# Fitting an antibody to a mycobacterial SCP domain

Polar groups on a protein surface already have a partner in water, so a binder that covers them must offer something in return. This site on an SCP domain-containing protein from Mycobacterium posed that problem with a mixture of amides, an acidic loop and exposed backbone, set among aromatic rings. The binder was an antibody Fv. A structure prediction model generated every structure and binding outcome described here, and none was measured.

Target sequence: MLLGAPAVASEEPDQPLLDLINQQRAQAQPPCAPLHQNLQLQAAADQHAHDLATNGWRDNHIGSDGSTPFQRIDATGYRWKAAAENQAQNYSDQAVVTWWMNSPGHQANMLNCRYTDAGTASVSNSDGIYAVAVFAAPG

Starting antibody: VH: EVTLKESGPALVKPTQTLTLTCTFSGFSLSNSDADLGWIRQPPGKALEWLANIYHNDQTSYNPSLKNRLTISKDTSKNQVVLTMTNMDPVDTATYYCAREGWPGIDVWGQGTMVTVSS VL: DIQMTQSPSSLSASVGDRVTITCLASEDIEQLLAWYQQKPGKAPKLLIYAALLLKSGVPSRFSGSGSGTDYTLTISSLQPEDFATYYCQQSKNGLITFGGGTKVEIK

Co-folded model of the target and the binder:
Amino acid sequence: MLLGAPAVASEEPDQPLLDLINQQRAQAQPPCAPLHQNLQLQAAADQHAHDLATNGWRDNHIGSDGSTPFQRIDATGYRWKAAAENQAQNYSDQAVVTWWMNSPGHQANMLNCRYTDAGTASVSNSDGIYAVAVFAAPG
Amino acid sequence: EVTLKESGPALVKPTQTLTLTCTFSGFSLSNSDADLGWIRQPPGKALEWLANIYHNDQTSYNPSLKNRLTISKDTSKNQVVLTMTNMDPVDTATYYCAREGWPGIDVWGQGTMVTVSS
Amino acid sequence: DIQMTQSPSSLSASVGDRVTITCLASEDIEQLLAWYQQKPGKAPKLLIYAALLLKSGVPSRFSGSGSGTDYTLTISSLQPEDFATYYCQQSKNGLITFGGGTKVEIK
């Protein structure tokens, strides 16, 4: 388990995007351990997904405030030795995961067995959903 | 605003190796997991994908051309480079560099016309 | 290697007409399909991604539909600026194939 804190498992809301990612990791060759929800990484993902949905899609991972994915993680206080971010605009979480698995760069992030923690967000507006997944290995 | 600019020779002789460079502005290769690549279009003909390179330096090549293509990137120069060996007059085309973000190929360069003739 | 068969190769239509362009994939491409517009002398421009979703800034008269192997781009009311060549493109398994293109001419 990534975190020993007892409240982490009991505090997890429904995480359909994380569940779909973990299904792909379990089916990978070789399989990867499931990613554990980390609330700091989720805060970084929530910030960026909300930003995309409110301020418009940006395909360079840069927040409207100029922040990079790594700066967003750092701002939460999460210490990492490896990290990555996937983002997407689509109509469902399943469609997002289908696309990521067929994009070699995005697939590499999802199936990197060195990541142990993740945070995910899907934010809806009239244009569809904006999905963000933040992957990390703690430092 | 992201822009891509192709540079390289306009004229290449048959059998020579073509080298094309794409320079990115408004976007850093070190901060992105976007797919970067090259597409060509012979005059009056359809688009043909050539190659992609990914943030982890993996590459994908059009299977019919893979023995002639090499794609690389230099994140310090914000550049992607394509080489294509053994050029032939049928390779005359406009060559585009491209960025494939999540929603498909969302940024295209202006294209550079490469003519292969004696 | 996935083949994309695009039809028709050309068409002529009047302003206001509904125009439909189709692409048939040689196997299920799971809606990993995009549509591009290209005007003479210009680079292509992304219209539709994920088979269904309109890129920001593209007029709402453009729409995409389909699943599996059969995909369609529709222009609900053709405008003079829609004179262009249209391409579909699949990206399953990280390998990209374009359709042969459809040239749309305005009468």
């Amino acid at each position: 388990m990534l975190l020993g804190a007892p409240a982490v498992a009991s505090e997890e809301p429904d995480q359909p995007l994380l569940d779909l990612i973990n299904q792909q990791r379990a089916q990978a060759q070789p399989p990867c351990a499931p990613l554990h929800q980390n609330l700091q990484l989720q805060a970084a993902a929530d910030q960026h997904a909300h930003d995309l949905a409110t301020n418009g899609w940006r395909d360079n991972h840069i927040g409207s405030d100029g922040s990079t994915p790594f700066q967003r993680i750092d701002a939460t206080g999460y210490r990492w030795k490896a990290a990555a971010e996937n983002q997407a605009q689509n109509y469902s979480d399943q469609a997002v995961v289908t696309w990521w698995m067929n994009s070699p760069g995005h697939q590499a992030n999802m199936l990197n067995c060195r990541y142990t923690d993740a945070g995910t967000a899907s934010v809806s507006n009239s244009d569809g959903i904006y999905a963000v997944a933040v992957f990390a290995a703690p430092g | 605003e992201v822009t891509l600019k192709e540079s390289g020779p306009a004229l290449v002789k048959p059998t020579q190796t073509l080298t094309l460079t794409c320079t990115f502005s408004g976007f850093s290769l070190s901060n992105s997991d976007a797919d970067l690549g090259w597409i060509r279009q012979p005059p009056g003909k359809a688009l043909e994908w050539l190659a992609n390179i990914y943030h982890n330096d993996q590459t994908s090549y059009n299977p019919s051309l893979k023995n002639r293509l090499t794609i690389s990137k230099d994140t310090s120069k914000n550049q992607v480079v394509l080489t294509m060996t053994n050029m032939d007059p049928v390779d005359t085309a406009t060559y585009y560099c491209a960025r494939e973000g999540w929603p498909g190929i969302d940024v295209w360069g202006q294209g550079t016309m490469v003519t292969v003739s004696s | 290697d996935i083949q994309m068969t695009q039809s028709p190769s050309s068409l002529s239509a009047s302003v206001g007409d509904r125009v439909t362009i189709t692409c048939l994939a040689s196997e299920d491409i799971e809606q990993l399909l995009a549509w591009y517009q290209q005007k003479p002398g210009k680079a292509p421009k992304l219209l539709i991604y994920a088979a269904l979703l309109l890129k920001s800034g593209v007029p709402s008269r453009f729409s995409g539909s389909g699943s599996g192997t059969d995909y369609t781009l529709t222009i609900s009311s053709l405008q003079p600026e829609d004179f262009a060549t249209y391409y579909c493109q699949q990206s399953k398994n990280g390998l990209i194939t374009f359709g042969g293109g459809t040239k749309v001419e305005i009468k």

Antibody residues carry a VH or VL label, and unlabelled residues belong to the target. Numbering runs sequentially along each chain. Each step was made on the best design so far, the incumbent, and compared with it.

## CDR-L2 and Asn90

Step 1 put serine in place of VL Ala50, which only grazed Asn90. The predicted effect on binding was strongly favorable, and the variant became the incumbent. The serine formed a hydrogen bond to Asn90, while VH Trp102 lost one to the backbone of Gln89. A small hydroxyl suits an amide neighbor and may have helped in this setting, though the shift in CDR-H3 could also have mattered.

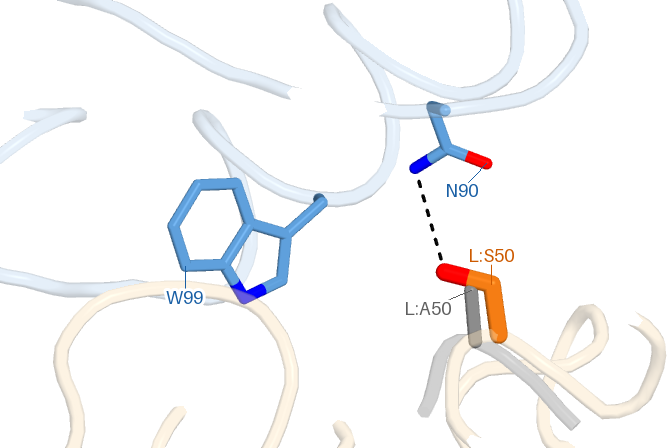
Serine (orange) in place of VL Ala50 (gray), with the target's Asn90 and Trp99 in blue. Throughout, dashed lines are the polar contacts of just the one model drawn; the discussion ignores those that don't recur across predictions.

## CDR-H1 and the CDR-H3 proline

Step 2 combined serine in place of VH Phe27 with arginine in place of VH Ser32. The phenylalanine had brushed Asn60, and the original serine had hydrogen-bonded to the backbone of Asp59. Following these changes, predicted binding was sharply reduced. The complex could not be modelled reliably, leaving no contacts to interpret and no way to divide the blame.

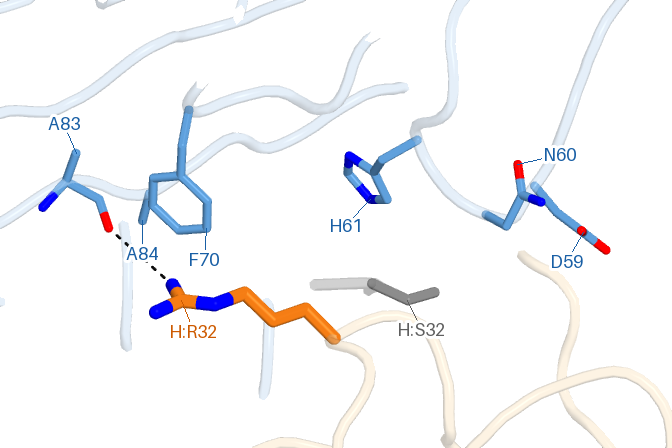
Arginine in place of VH Ser32, with target residues including Asp59, Asn60 and His61.

Step 3 put leucine in place of VH Gly26, at the fringe of Asn60, and isoleucine in place of VH Pro103, which lay against Trp99. For this variant, binding was expected to be much weaker than the incumbent's. Again, no dependable arrangement emerged. Glycine and proline both have unusual backbone preferences, so either replacement might have distorted a loop.

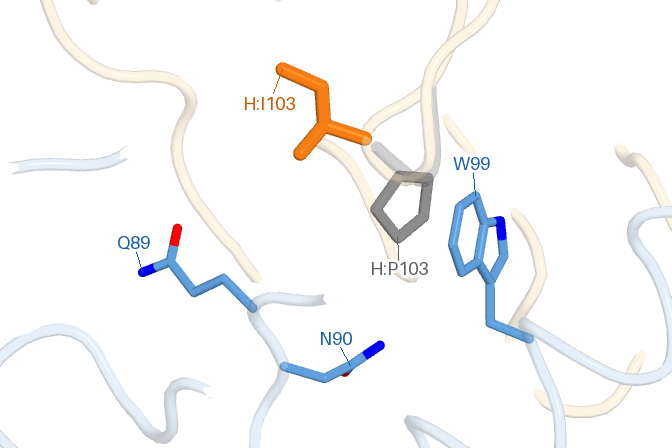
Isoleucine in place of VH Pro103, with the target's Gln89, Asn90 and Trp99.

Step 4 changed only that Trp99 contact, with leucine in place of VH Pro103. Recognition of the target was predicted to deteriorate badly. The leucine found no stable partner. VH Asp33 gained contacts with Asp59 and Gln87, but VH Tyr54 came away from Pro104 and VH His55 from Gly105. The proline's compact, rigid ring probably helped seat the heavy chain in a way that a larger hydrophobic group could not.

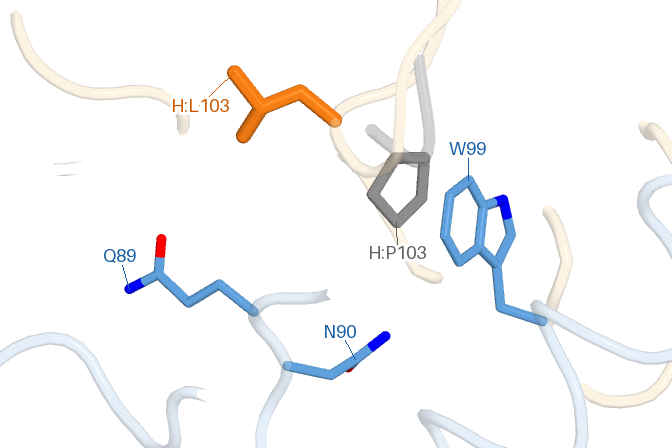
Leucine in place of VH Pro103, with the target's Gln89, Asn90 and Trp99.

## The helical face and Trp57

Step 5 paired tryptophan in place of VH His55 with lysine in place of VL Glu30. The histidine had rested on Gly105 and hydrogen-bonded to its backbone, and the glutamate had leaned on Thr98. The model rated this variant a likely tighter binder, and both changes joined the incumbent.

The new residues kept those same contacts. Glycine leaves a helix's backbone exposed, and tryptophan may have covered that patch more fully while still supplying a ring NH. The lysine may instead have helped by reversing a charge near a target that is acidic overall. Neither change was tested alone.

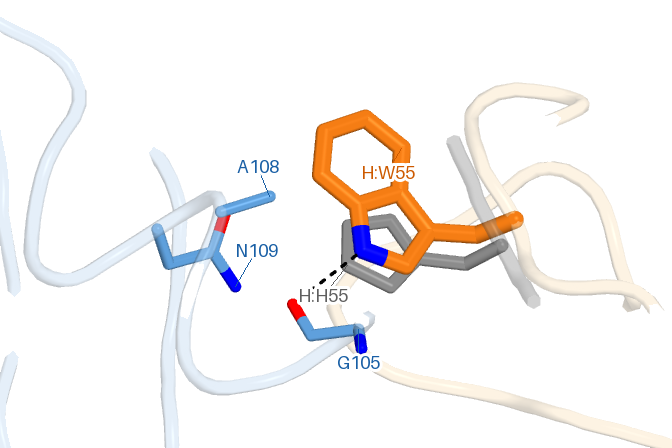
Tryptophan in place of VH His55, with the target's Gly105, Ala108 and Asn109.

Step 6 put glutamine in place of VH Trp102, which lay against Trp57 and Gln89. The computed affinity exceeded the incumbent's, so the change was carried forward. Glutamine retained only the Trp57 contact, so the contacts alone did not explain the gain. A slimmer, polar side chain may have been easier to accommodate among the nearby rings and amides.

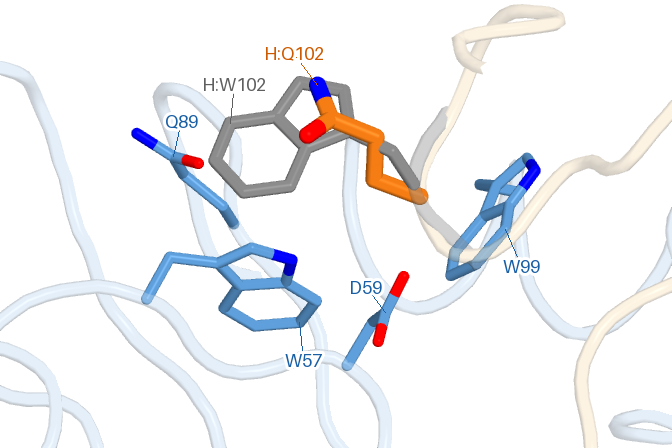
Glutamine in place of VH Trp102, with the target's Trp57, Asp59, Gln89 and Trp99.

Step 7 tried methionine in place of VH Gln58, which skimmed Pro104 and Ala108. The predicted effect on binding was roughly neutral, and the incumbent stayed. Methionine settled against Pro104, while VH Asp35 lost its hydrogen bond to Ser103. The two effects may have cancelled, or both may have been small.

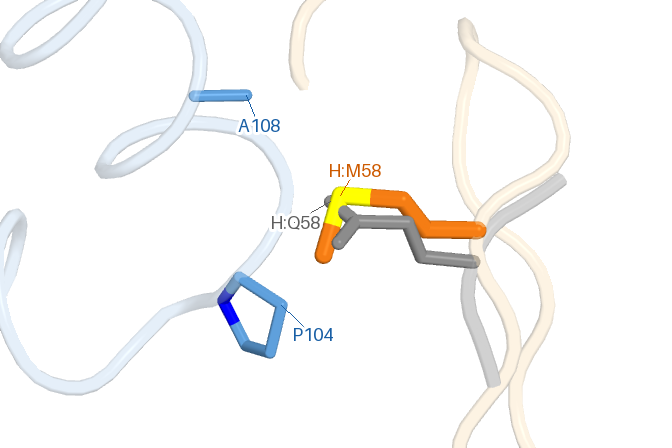
Methionine in place of VH Gln58, with the target's Pro104 and Ala108.

## Around Tyr91, Asp59 and Ala108

Step 8 put glycine in place of VL Ser50, which by then both hydrogen-bonded to Asn90 and rested against Tyr91. Following this change, modelled binding was reduced. Glycine lost the hydrogen bond and scarcely reached Tyr91. Having no side chain probably left a gap beside the ring, and it may also have loosened the loop.

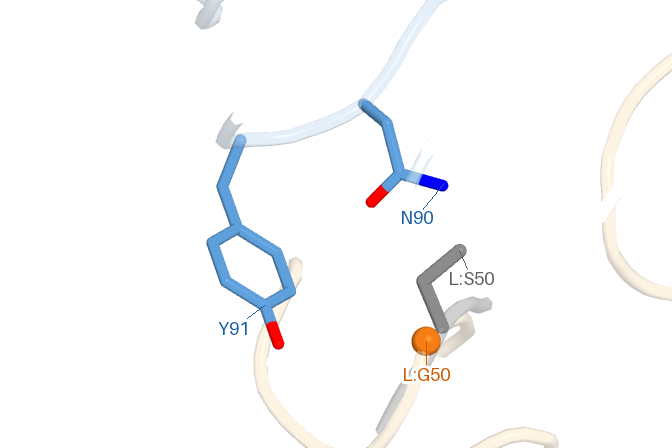
Glycine in place of VL Ser50, with the target's Asn90 and Tyr91.

Step 9 introduced lysine in place of VH Gly101, which made only glancing contact with Trp57 and Asp59. Binding of this variant was expected to be weaker than the incumbent's. The lysine pressed against both residues, VH Phe27 reached Asp59, and VH Gln102 reached Trp99, but VL Tyr49 no longer lay against Gln89. Making room for a side chain apparently cost more than the added contacts returned.

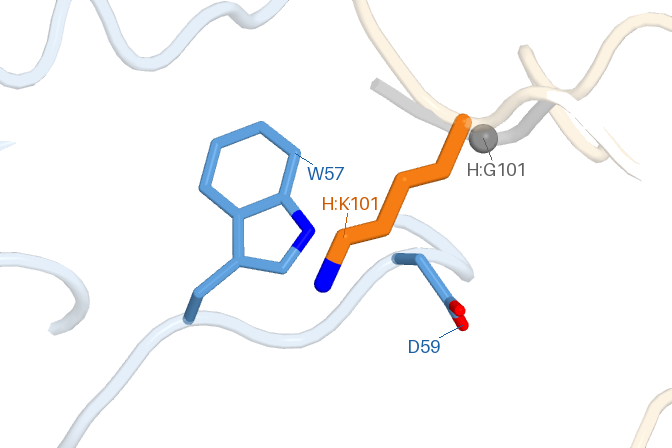
Lysine in place of VH Gly101, with the target's Trp57 and Asp59.

Step 10 put serine in place of VH Asn56, which just reached Ala108. Recognition was predicted to continue about as before, and the change was not kept. Serine lightly brushed Gly105 and Ala108, as might be expected of a position on the rim. Elsewhere, the heavy chain gained contacts with Asn60, Trp99 and Pro104 and lost the bond from VH Asp35 to Ser103.

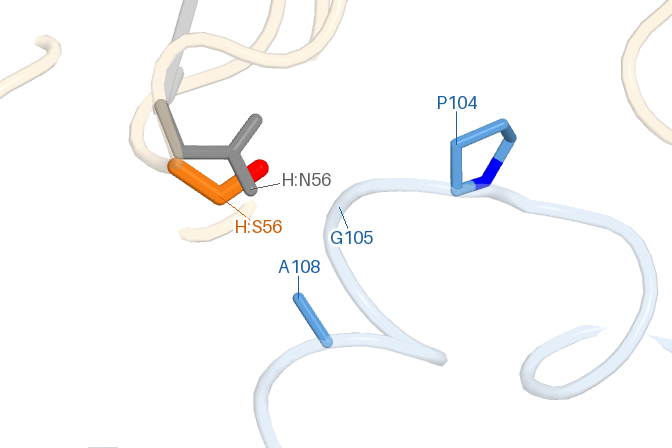
Serine in place of VH Asn56, with the target's Pro104, Gly105 and Ala108.

Step 11 restored alanine in place of VL Ser50, the partner of Asn90 and Tyr91. The model put binding roughly on par with the incumbent's, so serine stayed. Alanine kept the Tyr91 contact without bonding to Asn90. The backbone of VH Gly26 gained a hydrogen bond to Asn60, and VH Asp35 lost its bond to Ser103.

Serine's large advantage in step 1 therefore seemed to depend on the surrounding design. In this background, the comparison with glycine suggested that a small side chain against Tyr91 mattered more than the hydroxyl.

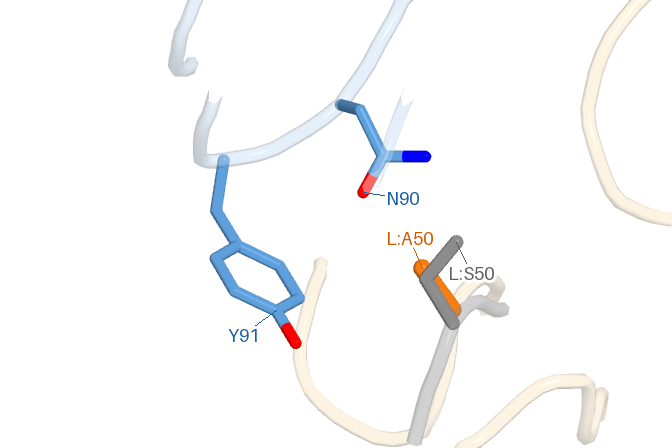
Alanine in place of VL Ser50, with the target's Asn90 and Tyr91.

## Along Trp99 and Asn102

Step 12 put tyrosine in place of VH Glu100, which grazed Trp99. The computed affinity trailed the incumbent's by a wide margin. Tyrosine made no better contact with Trp99, and VH Tyr54 slipped off Gly105. These small differences hardly explained the drop, though the added bulk or lost charge might have disturbed CDR-H3.

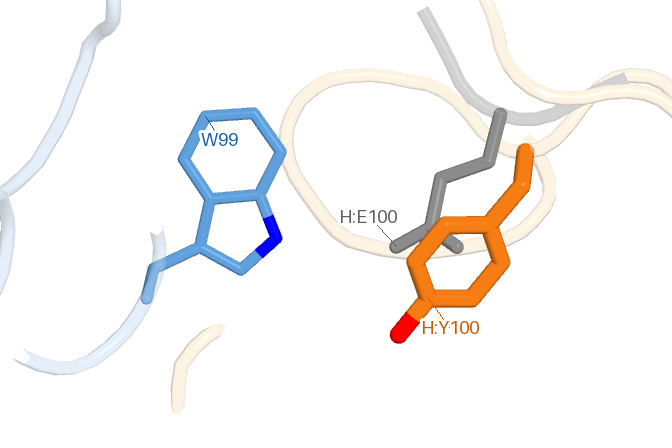
Tyrosine in place of VH Glu100, with the target's Trp99.

Step 13 tried asparagine in place of VL Ser91, which lightly touched Asn102. The predicted effect on binding was unfavorable. Asparagine touched Asn102 just as lightly, so the contacts offered no explanation.

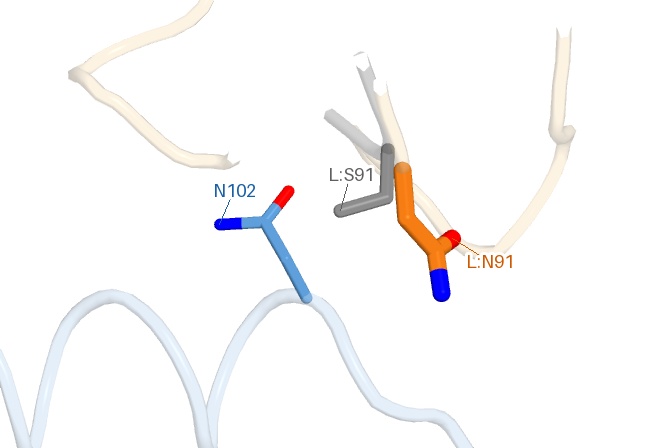
Asparagine in place of VL Ser91, with the target's Asn102.

Step 14 put isoleucine in place of VL Gly94, whose backbone hydrogen-bonded to the backbone of Asn102. Following the change, predicted binding fell steeply, and the antibody could not be placed on the target with confidence. Backbone pairing requires a close approach at the right angle, which a branched side chain may have prevented.

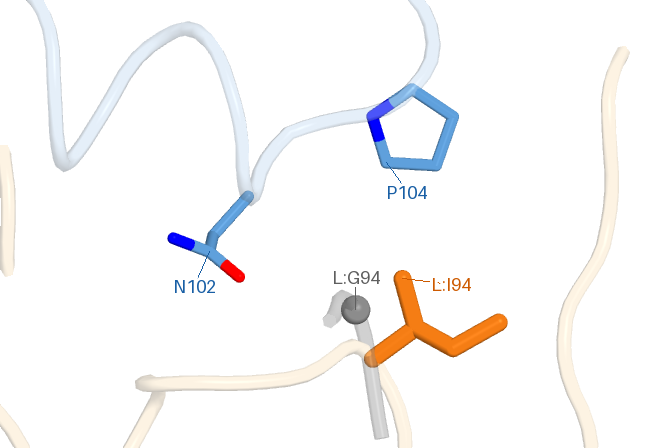
Isoleucine in place of VL Gly94, with the target's Asn102 and Pro104.

Step 15 combined phenylalanine in place of VH Asn56, at the edge of Ala108, with threonine in place of VL Gly94, the backbone partner of Asn102. For this pair, binding was expected to be weaker than the incumbent's. Both new side chains rested on Pro104, and phenylalanine also met Ala108. However, the backbone bond to Asn102 was gone, as was VH Tyr54's contact with Gly105. Threonine branches near the backbone, as isoleucine does, making it a plausible cause, although the phenylalanine may have contributed.

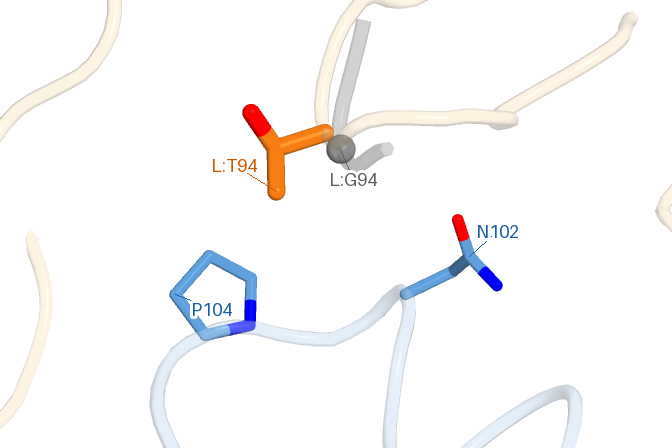
Threonine in place of VL Gly94, with the target's Asn102 and Pro104.

## CDR-H3 and the Asp59 loop

Step 16 put valine in place of VH Gly101, which skimmed Trp57 and Asp59, and serine in place of VH Pro103, which sat against Trp99. Recognition was predicted to deteriorate. Valine only brushed Asp59, while serine hydrogen-bonded to Trp99. Other heavy-chain contacts formed with Asp59, Trp99 and Pro104, but the antibody lost contacts with Gln89, Ser103 and Gly105. The loop had probably changed shape, and either change could have been responsible.

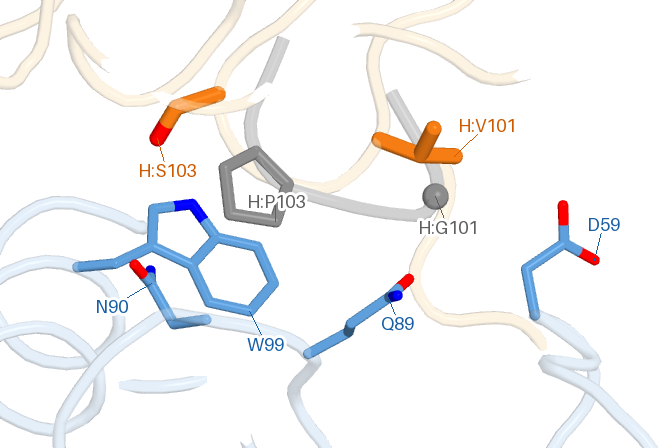
Serine in place of VH Pro103 and valine in place of VH Gly101, with the target's Asp59, Gln89, Asn90 and Trp99.

Step 17 put arginine in place of VH Gly101, that same slight contact with Trp57 and Asp59. The computed affinity fell far short of the incumbent's. Arginine made a salt bridge to Asp59, yet VL Tyr49 lost its packing against Gln89, and VL Ser50 its packing against Tyr91. Every variant with a side chain here gave up that Gln89 contact, suggesting that glycine let the light chain sit properly.

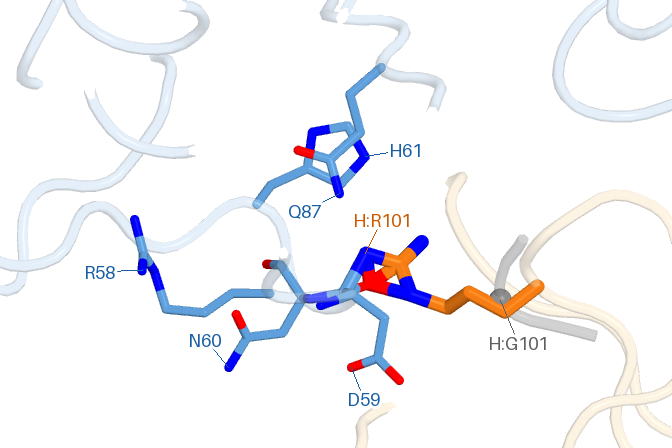
Arginine in place of VH Gly101, with target residues including Asp59, Asn60 and His61.

## The whole interface

The best design was the incumbent from step 6, predicted to bind far better than the start. It carried serine in place of VL Ala50, tryptophan in place of VH His55, lysine in place of VL Glu30 and glutamine in place of VH Trp102.

Final antibody: VH: EVTLKESGPALVKPTQTLTLTCTFSGFSLSNSDADLGWIRQPPGKALEWLANIYWNDQTSYNPSLKNRLTISKDTSKNQVVLTMTNMDPVDTATYYCAREGQPGIDVWGQGTMVTVSS VL: DIQMTQSPSSLSASVGDRVTITCLASEDIKQLLAWYQQKPGKAPKLLIYSALLLKSGVPSRFSGSGSGTDYTLTISSLQPEDFATYYCQQSKNGLITFGGGTKVEIK

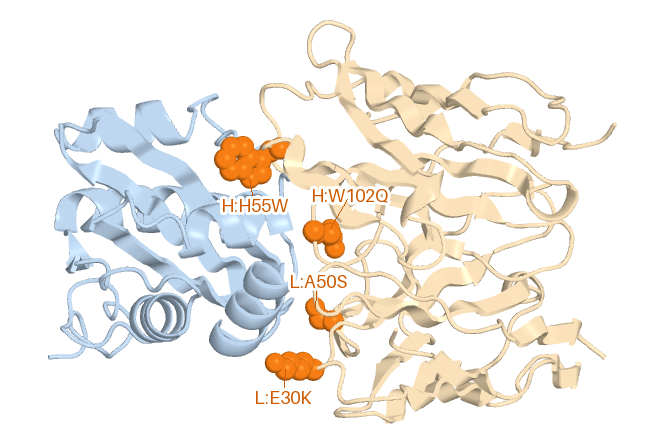
The final complex, with the target in pale blue, the antibody in pale orange and the side chains that differ from the start as orange spheres.

On the helical face, the predictions favored aromatic cover from VH Tyr54 and VH Trp55 over the Pro104 and Gly105 patch, with VL Lys30 and VL Leu32 against Thr98, though the tryptophan and lysine were only assessed together. In CDR-H3, they favored proline at VH 103 against Trp99 and glutamine over tryptophan at VH 102 beside Trp57. A small side chain, serine or alanine, suited VL 50, alongside VL Leu52 and VL Leu53 at Tyr91.

Polar partners completed the modelled interface, although these were never varied: VH Asp33 with His61 and His106, VH Asp35 with Ser103, VH Arg99 with Asp59, VL Gln31 with Tyr91, and VL Tyr49 with Gln89.

The predictions also favored keeping glycine at VH 101 and at VL 94, whose backbone paired with Asn102. They argued against larger hydrophobic residues at VH 103, tyrosine at VH 100 and asparagine at VL 91. At this site, they generally favored preserving the fit of the loops over adding a contact, even a salt bridge.